The target is an NYN domain-containing protein from Helicobacter bilis.

Target sequence: MAVKRPRVAIVFDSENNAAQTRQRITTSMERVLRHGNVVLKAAFGFASKRLQQTYREYGITNYSRNGRIDTQKNIADMRICKYAKEHYREFDCLVIVSDDNDFTPLLTFLKEKGKRVVVYGTQKVGRMLLCESNEYYELRKVCQ

Starting nanobody, numbered sequentially along the chain: EVQLVESGGGLVQAGGSLRLSCVASGIITDGNALAWYRQPPGNERDWVATIFQRSTNYADSVKGRFTVSRDNAKNTLYLQMNSLEPEDTATYYCWDFRRQIWGQGTLVTVSS

Co-folded model of the target and the binder:
């Protein structure tokens, strides 16, 4: 009987600085493989056409939108939380690409369901989010 | 220094097939996202297909006609192109997302 590698979901908060460049998406997709087999890849929030093209190239399911006029705050946060709560039985580990403390309750919920939670963020990562995560990676800026 | 070298381009009639190869001078693995792009004459380089782990993704214009694959033992990325059309005429490039390098390209000309 083969030992099964962990199943990993990665979600991108397209409205957050941590997920707003092609380089940060590329780095995230390379690093996520350290956690296991990637079974879910999804992006949420407002994103430029260029960012949406990068999602397509990686097969990241694109729930993001360009030019959205909806003024409600944290729509990406709500959709990410809904997505994770609908799919948590399909993964053992969630990687979230965002600095936003507003995801802290989601991490708590997933840990209560026995899931490993990982944050890919920047130097601006929220302290509560960082402290609740099982693991954190800093996505570095492209050098000039 | 890792280099990518494309081959397999040439002249083909519409409806025909070609298989392109891209050989890397370094090791590639399933975690290495690799892609094909193409540059039609006088136009910008357009994405064609990506392979990452067991997942393949295609531009709408080639879906169902082109198949990307890799042989990690040979450090080679392939593009099988079927049902070729004149609009598929372009220089085809491979791209390594990890190393951020391009190959030199291979020309495909599809005649009607």
């Amino acid at each position: 009987m083969a030992v099964k590698r962990p199943r990993v979901a990665i979600v991108f908060d397209s409205e957050n600085n941590a997920a707003q460049t092609r380089q940060r998406i590329t780095t995230s997709m390379e690093r996520v493989l350290r956690h296991g087999n990637v079974v879910l890849k999804a992006a949420f929030g407002f994103a430029s056409k260029r960012l949406q093209q990068t999602y397509r190239e990686y097969g990241i399911t694109n729930y993001s939108r360009n030019g959205r006029i909806d003024t409600q705050k944290n729509i990406a946060d709500m959709r990410i939380c809904k997505y994770a709560k609908e799919h948590y039985r399909e993964f053992d580990c969630l990687v979230i690409v965002s600095d936003d403390n507003d995801f802290t309750p989601l991490l708590t919920f997933l840990k209560e369901k026995g899931k490993r939670v990982v944050v890919y963020g920047t130097q601006k990562v929220g302290r509560m989010l960082l402290c609740e995560s099982n693991e954190y990676y800093e996505l570095r800026k492209v050098c000039q | 220094e890792v280099q990518l070298v494309e081959s397999g381009g040439g002249l083909v009639q519409a409806g025909g097939s070609l298989r392109l190869s891209c050989v890397a001078s370094g090791i590639i693995t399933d975690g290495n996202a690799l892609a094909w792009y193409r540059q039609p004459p006088g136009n910008e380089r357009d994405w064609v297909a990506t392979i990452f782990q067991r997942s393949t993704n295609y531009a709408d214009s080639v879906k169902g006609r082109f198949t990307v694959s890799r042989d990690n033992a040979k450090n080679t990325l392939y593009l099988q192109m079927n049902s070729l059309e004149p609009e598929d005429t372009a220089t085809y490039y491979c791209w390594d997302f990890r190393r951020q390098i391009w190959g030199q390209g291979t020309l495909v000309t599809v005649s009607s």

All structures here are computed, so every effect on binding is a prediction rather than a measurement.

## Trial 1: T50V

What happens when the binder's CDR2 takes the mutation T50V? It is predicted to impair binding severely. In the parent, the best design so far, T50 lies against target E57 and hydrogen-bonds to its backbone, whereas the variant has no reliable placement. Valine is similar in size but lacks the hydroxyl, which suggests that the hydrogen bond matters.

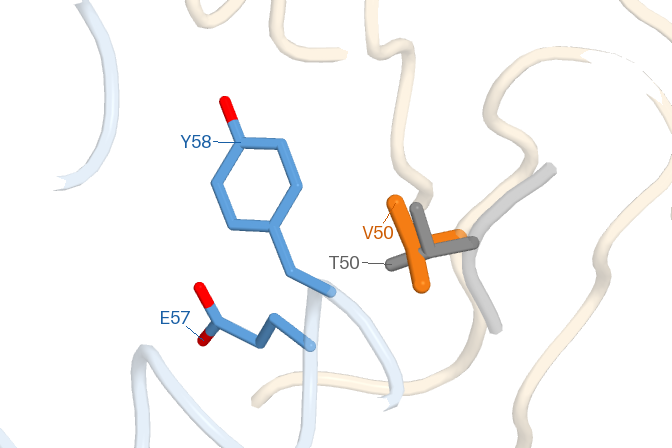
T50V, with the old side chain gray, the new one orange, and target E57 and Y58 blue. Here and below, any dashes link polar atoms that lie close in one sampled model; only those that persist from model to model count as bonds in the text.

## Trial 2: Q100E

How does Q100E in CDR3 fare? Predicted binding is essentially unchanged, and the parent stays. Binder Q100 has no consistent partner, and glutamate only grazes target Q23 and Q144. New contacts from binder F52 to target Y58 and binder F97 to target R22 bring no net gain.

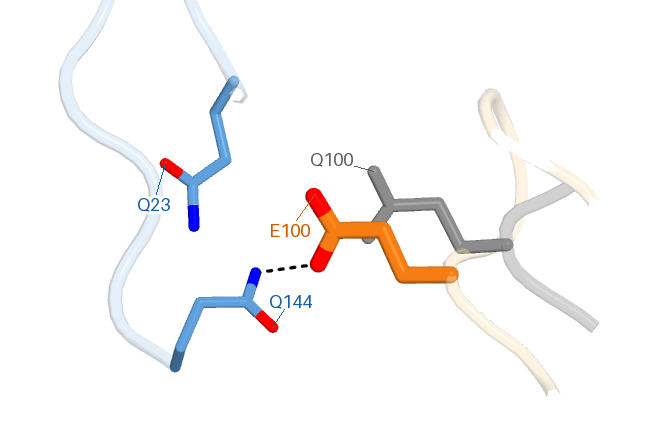
Q100E with target Q23 and Q144.

## Trial 3: T50V and S55G

What follows from pairing T50V with S55G in CDR2? The pair is strongly disfavored by the calculation, and no dependable complex emerges. Glycine removes a side chain that only brushes target K41. Since T50V alone is similarly damaging, losing the bond to the target E57 backbone could be explanation enough.

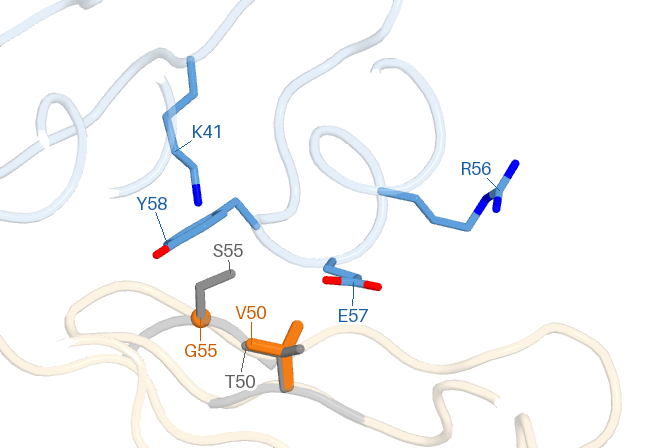
T50V and S55G laid onto the parent's pose, with target K41, R56, E57 and Y58.

## Trial 4: N57Y

What does N57Y do in CDR2? It underperforms badly in silico. Binder N57 skims target residues R56 through G59, but with tyrosine the binding position becomes uncertain. The ring may be too bulky beside the stretch that binder T50 holds.

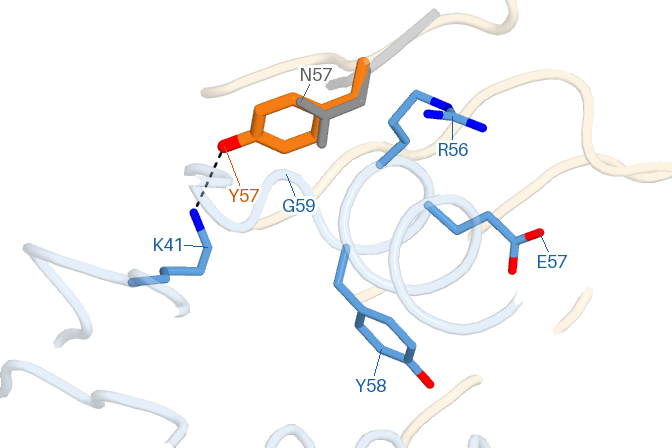
N57Y with target K41 and R56 through G59.

## Trial 5: W95E

How does the design respond to W95E in CDR3? The mutation is predicted to impair binding. Glutamate turns a faint contact with target R22 into a salt bridge, and binder F52 gains contact with target Y58, so the contacts do not explain the loss. Perhaps tryptophan supports the binder's loop, or the new charge is costly to strip of water.

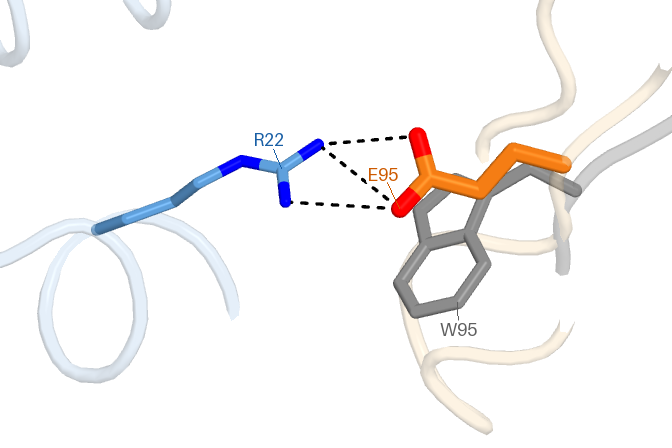
W95E with target R22.

## Trial 6: G31D

What is the effect of G31D in CDR1? It outperforms the parent in silico and is carried forward. Glycine only just reaches target L33, while aspartate lightly meets both E30 and L33. Elsewhere, binder W47 gains contact with target Q53, and binder F52 with target Y58. The benefit may be indirect, perhaps through a less flexible loop.

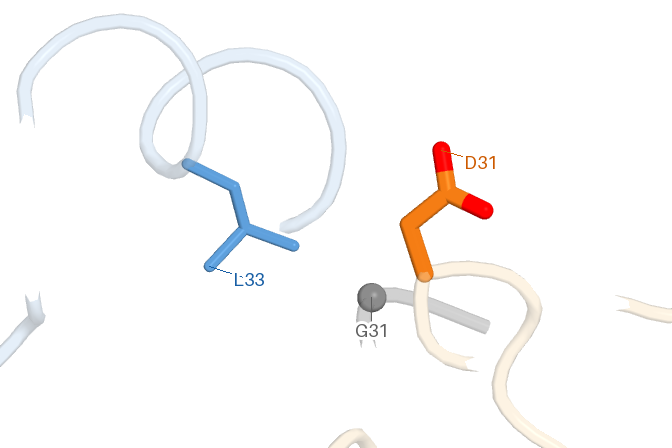
G31D with target L33.

## Trial 7: D31L and N57L

What comes of two leucines, D31L and N57L? The calculation disfavors them heavily. The parent's polar side chains lie lightly against target E30 and L33 and the R56 to G59 stretch, respectively, and the variant finds no convincing position. These margins may suit polar groups, though the two mutations cannot be judged separately.

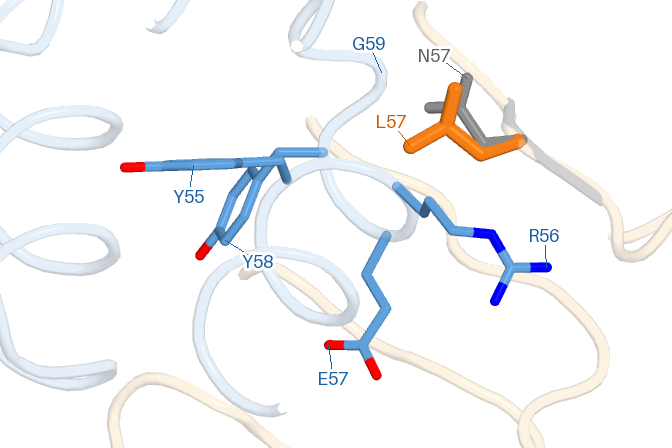
N57L laid onto the parent's pose, with target Y55 through G59.

## Trial 8: T50R

How does T50R compare with the parent? It is predicted to impair binding greatly, leaving no trustworthy pose. Arginine might seem a partner for the acidic target E57, but threonine bonds to that residue's backbone. Together with T50V, this suggests a need for both small size and a hydroxyl.

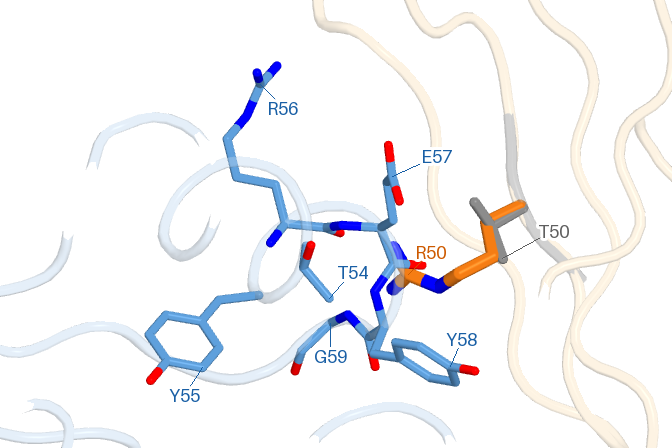
T50R laid onto the parent's pose, with target T54 through G59.

## Trial 9: F52Y and Q100E

What do F52Y in CDR2 and Q100E in CDR3 do together? They are predicted to improve binding, and both enter the parent. Tyrosine keeps the ring's contacts with target M29, L33 and Y58 and adds a hydrogen bond to the M29 backbone. Binder position 100 stays marginal near target Q23, while binder D31 comes close to the like charge of target E30. Q100E was neutral on an earlier parent, so the tyrosine is the likelier contributor, although it is not tested alone.

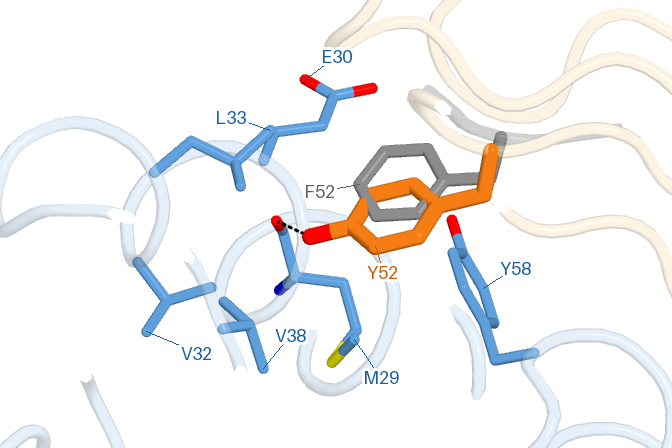
F52Y with target residues including M29, L33 and Y58.

## Trial 10: Q53G

What happens when Q53G removes a side chain from the binder's CDR2? The calculation favors it, and it is kept. Glutamine rests against target L33, whereas glycine makes no lasting contact, so contacts offer no explanation. Glycine may let the loop turn with less strain.

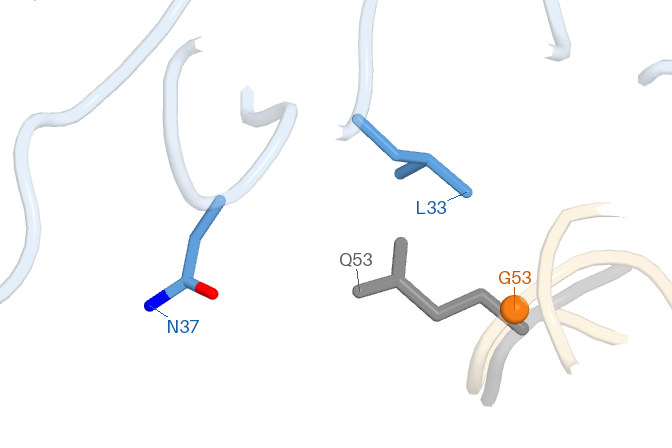
Q53G with target L33 and N37.

## Trial 11: D31S and Y52E

How does the combination of D31S and Y52E perform? It underperforms by a wide margin in silico and cannot be placed reliably. In the parent, D31 meets target E30, while Y52 lies against target M29, L33 and Y58 and bonds to the M29 backbone. A charge on that largely hydrophobic patch is a plausible cause, though D31S may contribute.

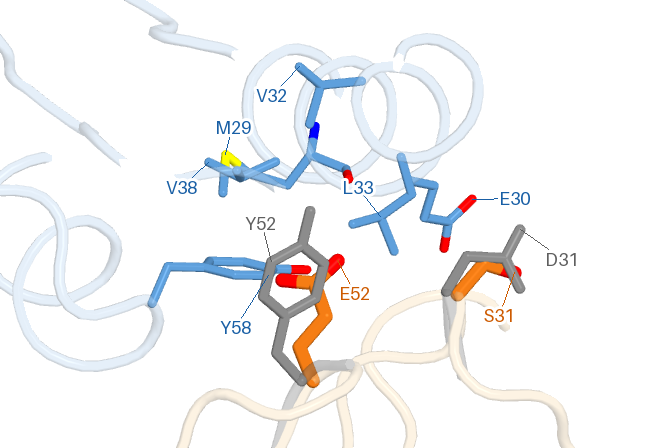
Y52E and D31S laid onto the parent's pose, with target residues including M29, E30, L33 and Y58.

## Trial 12: D31S and R98L

What if D31S comes with R98L in CDR3? This pair is predicted to impair binding. Leucine still touches target E30 but cannot form arginine's salt bridge, and serine makes less contact with E30 than aspartate does. Binder N57 also loses a hydrogen bond to the target E57 backbone. The missing charge pair probably matters, but its share is not isolated.

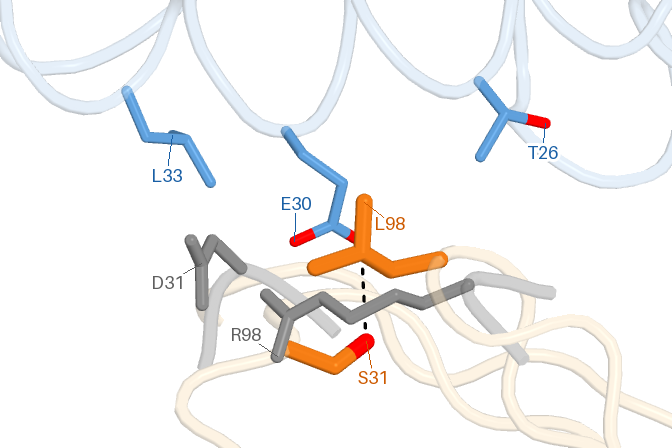
R98L and D31S with target T26, E30 and L33.

## Trial 13: D31I and Y52I

What results from two isoleucines, D31I and Y52I? They are strongly disfavored by the calculation. Binder position 31 loses its contact with target E30. Binder I52 fits against target M29, E30, L33 and Y58, without tyrosine's hydrogen bond. The backbone of binder A33 gains a bond to target E30, while binder N57 loses its bond to target E57. With such mixed changes, neither mutation can be singled out.

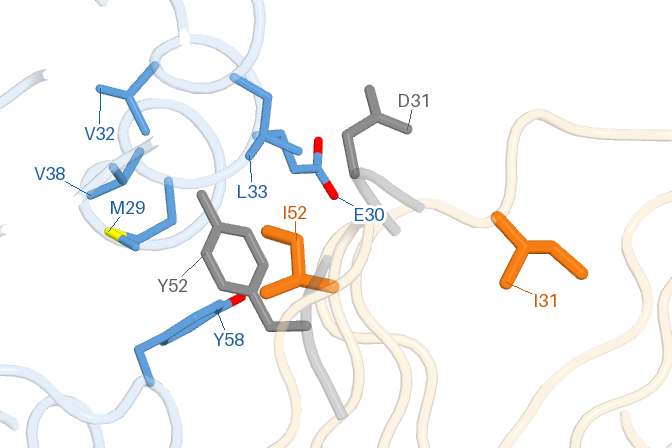
Y52I and D31I with target residues including M29, E30, L33 and Y58.

## Trial 14: Y52I and F97G

How does Y52I fare alongside F97G in CDR3? The pair outperforms in silico and becomes the parent. Binder I52 again gives up the hydrogen bond while covering target M29, E30, L33 and Y58. Glycine abandons the ring's contacts with target E57 and Y58 and only skims T26 and E30.

Binder A33 now settles against target E30 and bonds to it through its own backbone. Binder D31 shifts from target E30 to L33, and binder T50 loses its packing against target E57. Smaller side chains may let the binder reseat itself. The contrast with trial 13 suggests that the value of I52 depends on position 31, position 97 or both.

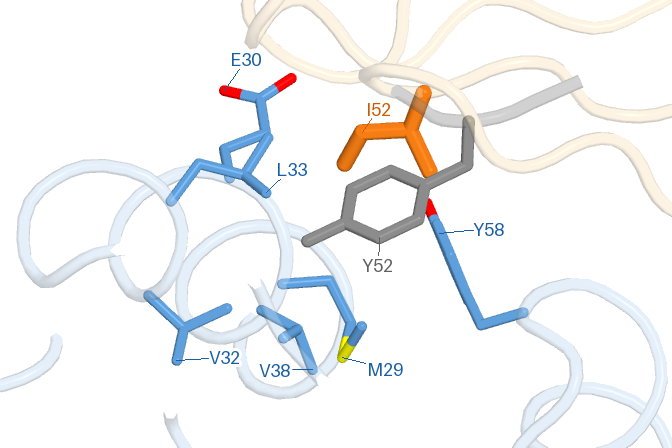
Y52I with target residues including M29, E30, L33 and Y58.

## Trial 15: I52F and G97F

What happens when I52F and G97F restore the starting phenylalanines? Predicted binding is sharply impaired. Binder F52 meets the same four target residues as isoleucine, and binder F97 and T50 regain their earlier packing. However, binder A33 loses its hold on target E30, and binder D31 leaves target L33 for the repelling charge of E30. The two rings together may prevent CDR1 from seating closely.

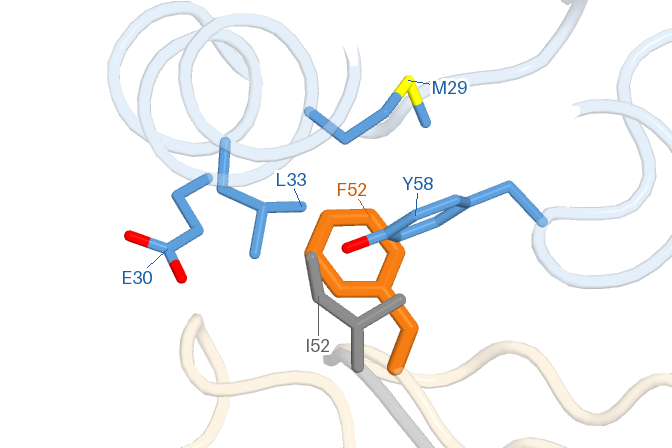
I52F with target M29, E30, L33 and Y58.

## Trial 16: G97R and E100F

What do G97R and E100F do in CDR3? The variant underperforms severely in silico, with no well-defined complex. In the parent, G97 lies lightly by target T26 and E30, and E100 rests on target Q23. Arginine may crowd the interface, and phenylalanine may suit the polar Q23 poorly, but the effects are not separated.

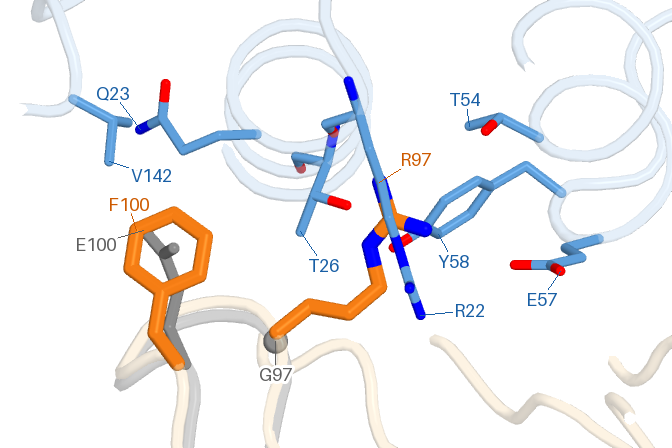
G97R and E100F laid onto the parent's pose, with target residues including R22, Q23, T26, E57 and Y58.

## Trial 17: I52L

How does I52L affect the design? The calculation shows no clear preference, so isoleucine stays. Leucine covers the same target residues, M29, E30, L33 and Y58, although binder D31 loses its contact with target L33. The patch appears to accept either aliphatic shape.

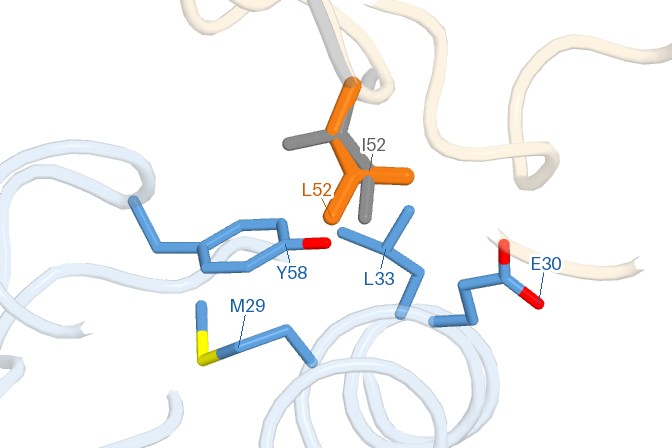
I52L with target M29, E30, L33 and Y58.

## The design and its interface

The best design overall comes from trial 14 and carries G31D, F52I, Q53G, F97G and Q100E. It is predicted to bind far better than the starting nanobody, and its interface is modeled with confidence.

Its sequence is: EVQLVESGGGLVQAGGSLRLSCVASGIITDDNALAWYRQPPGNERDWVATIIGRSTNYADSVKGRFTVSRDNAKNTLYLQMNSLEPEDTATYYCWDGRREIWGQGTLVTVSS

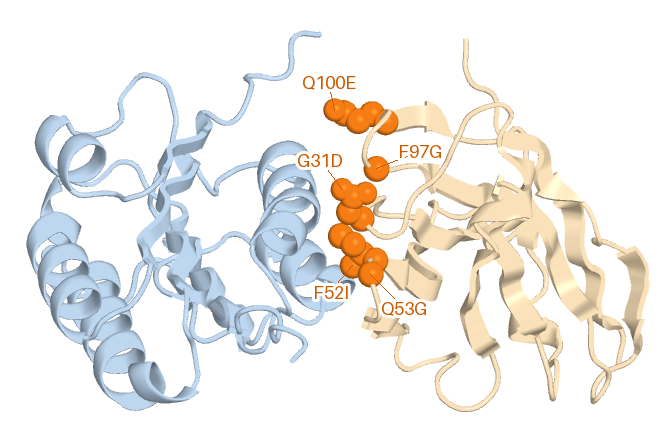
The whole final complex, with the target pale blue, the binder pale orange, and side chains that differ from the start as orange spheres.

The predictions favor a binder that holds two acidic target residues and covers the hydrophobic patch between them. At target E57, they favor a small hydroxyl side chain at binder position 50 to bond to the backbone, supported by a hydrogen bond from framework Y37 and packing from binder W47 and N57. At target E30, they favor a positive binder R98 and close approach by the backbones of A33 and R98. For target M29, L33 and Y58, they favor isoleucine or leucine at binder position 52, in the company of D31 and glycines at 53 and 97. Around this core, binder Y37 and W95 meet target R22, binder S55 bonds to target K41, and binder E100 rests on target Q23.

The calculations argue against valine or arginine at binder position 50, tyrosine at 57 and glutamate at 95, even though the last makes a salt bridge. On the less certain evidence of paired mutations, they also discourage a negative charge at 52, leucine at 57, replacing D31 or R98, and returning bulk to 97.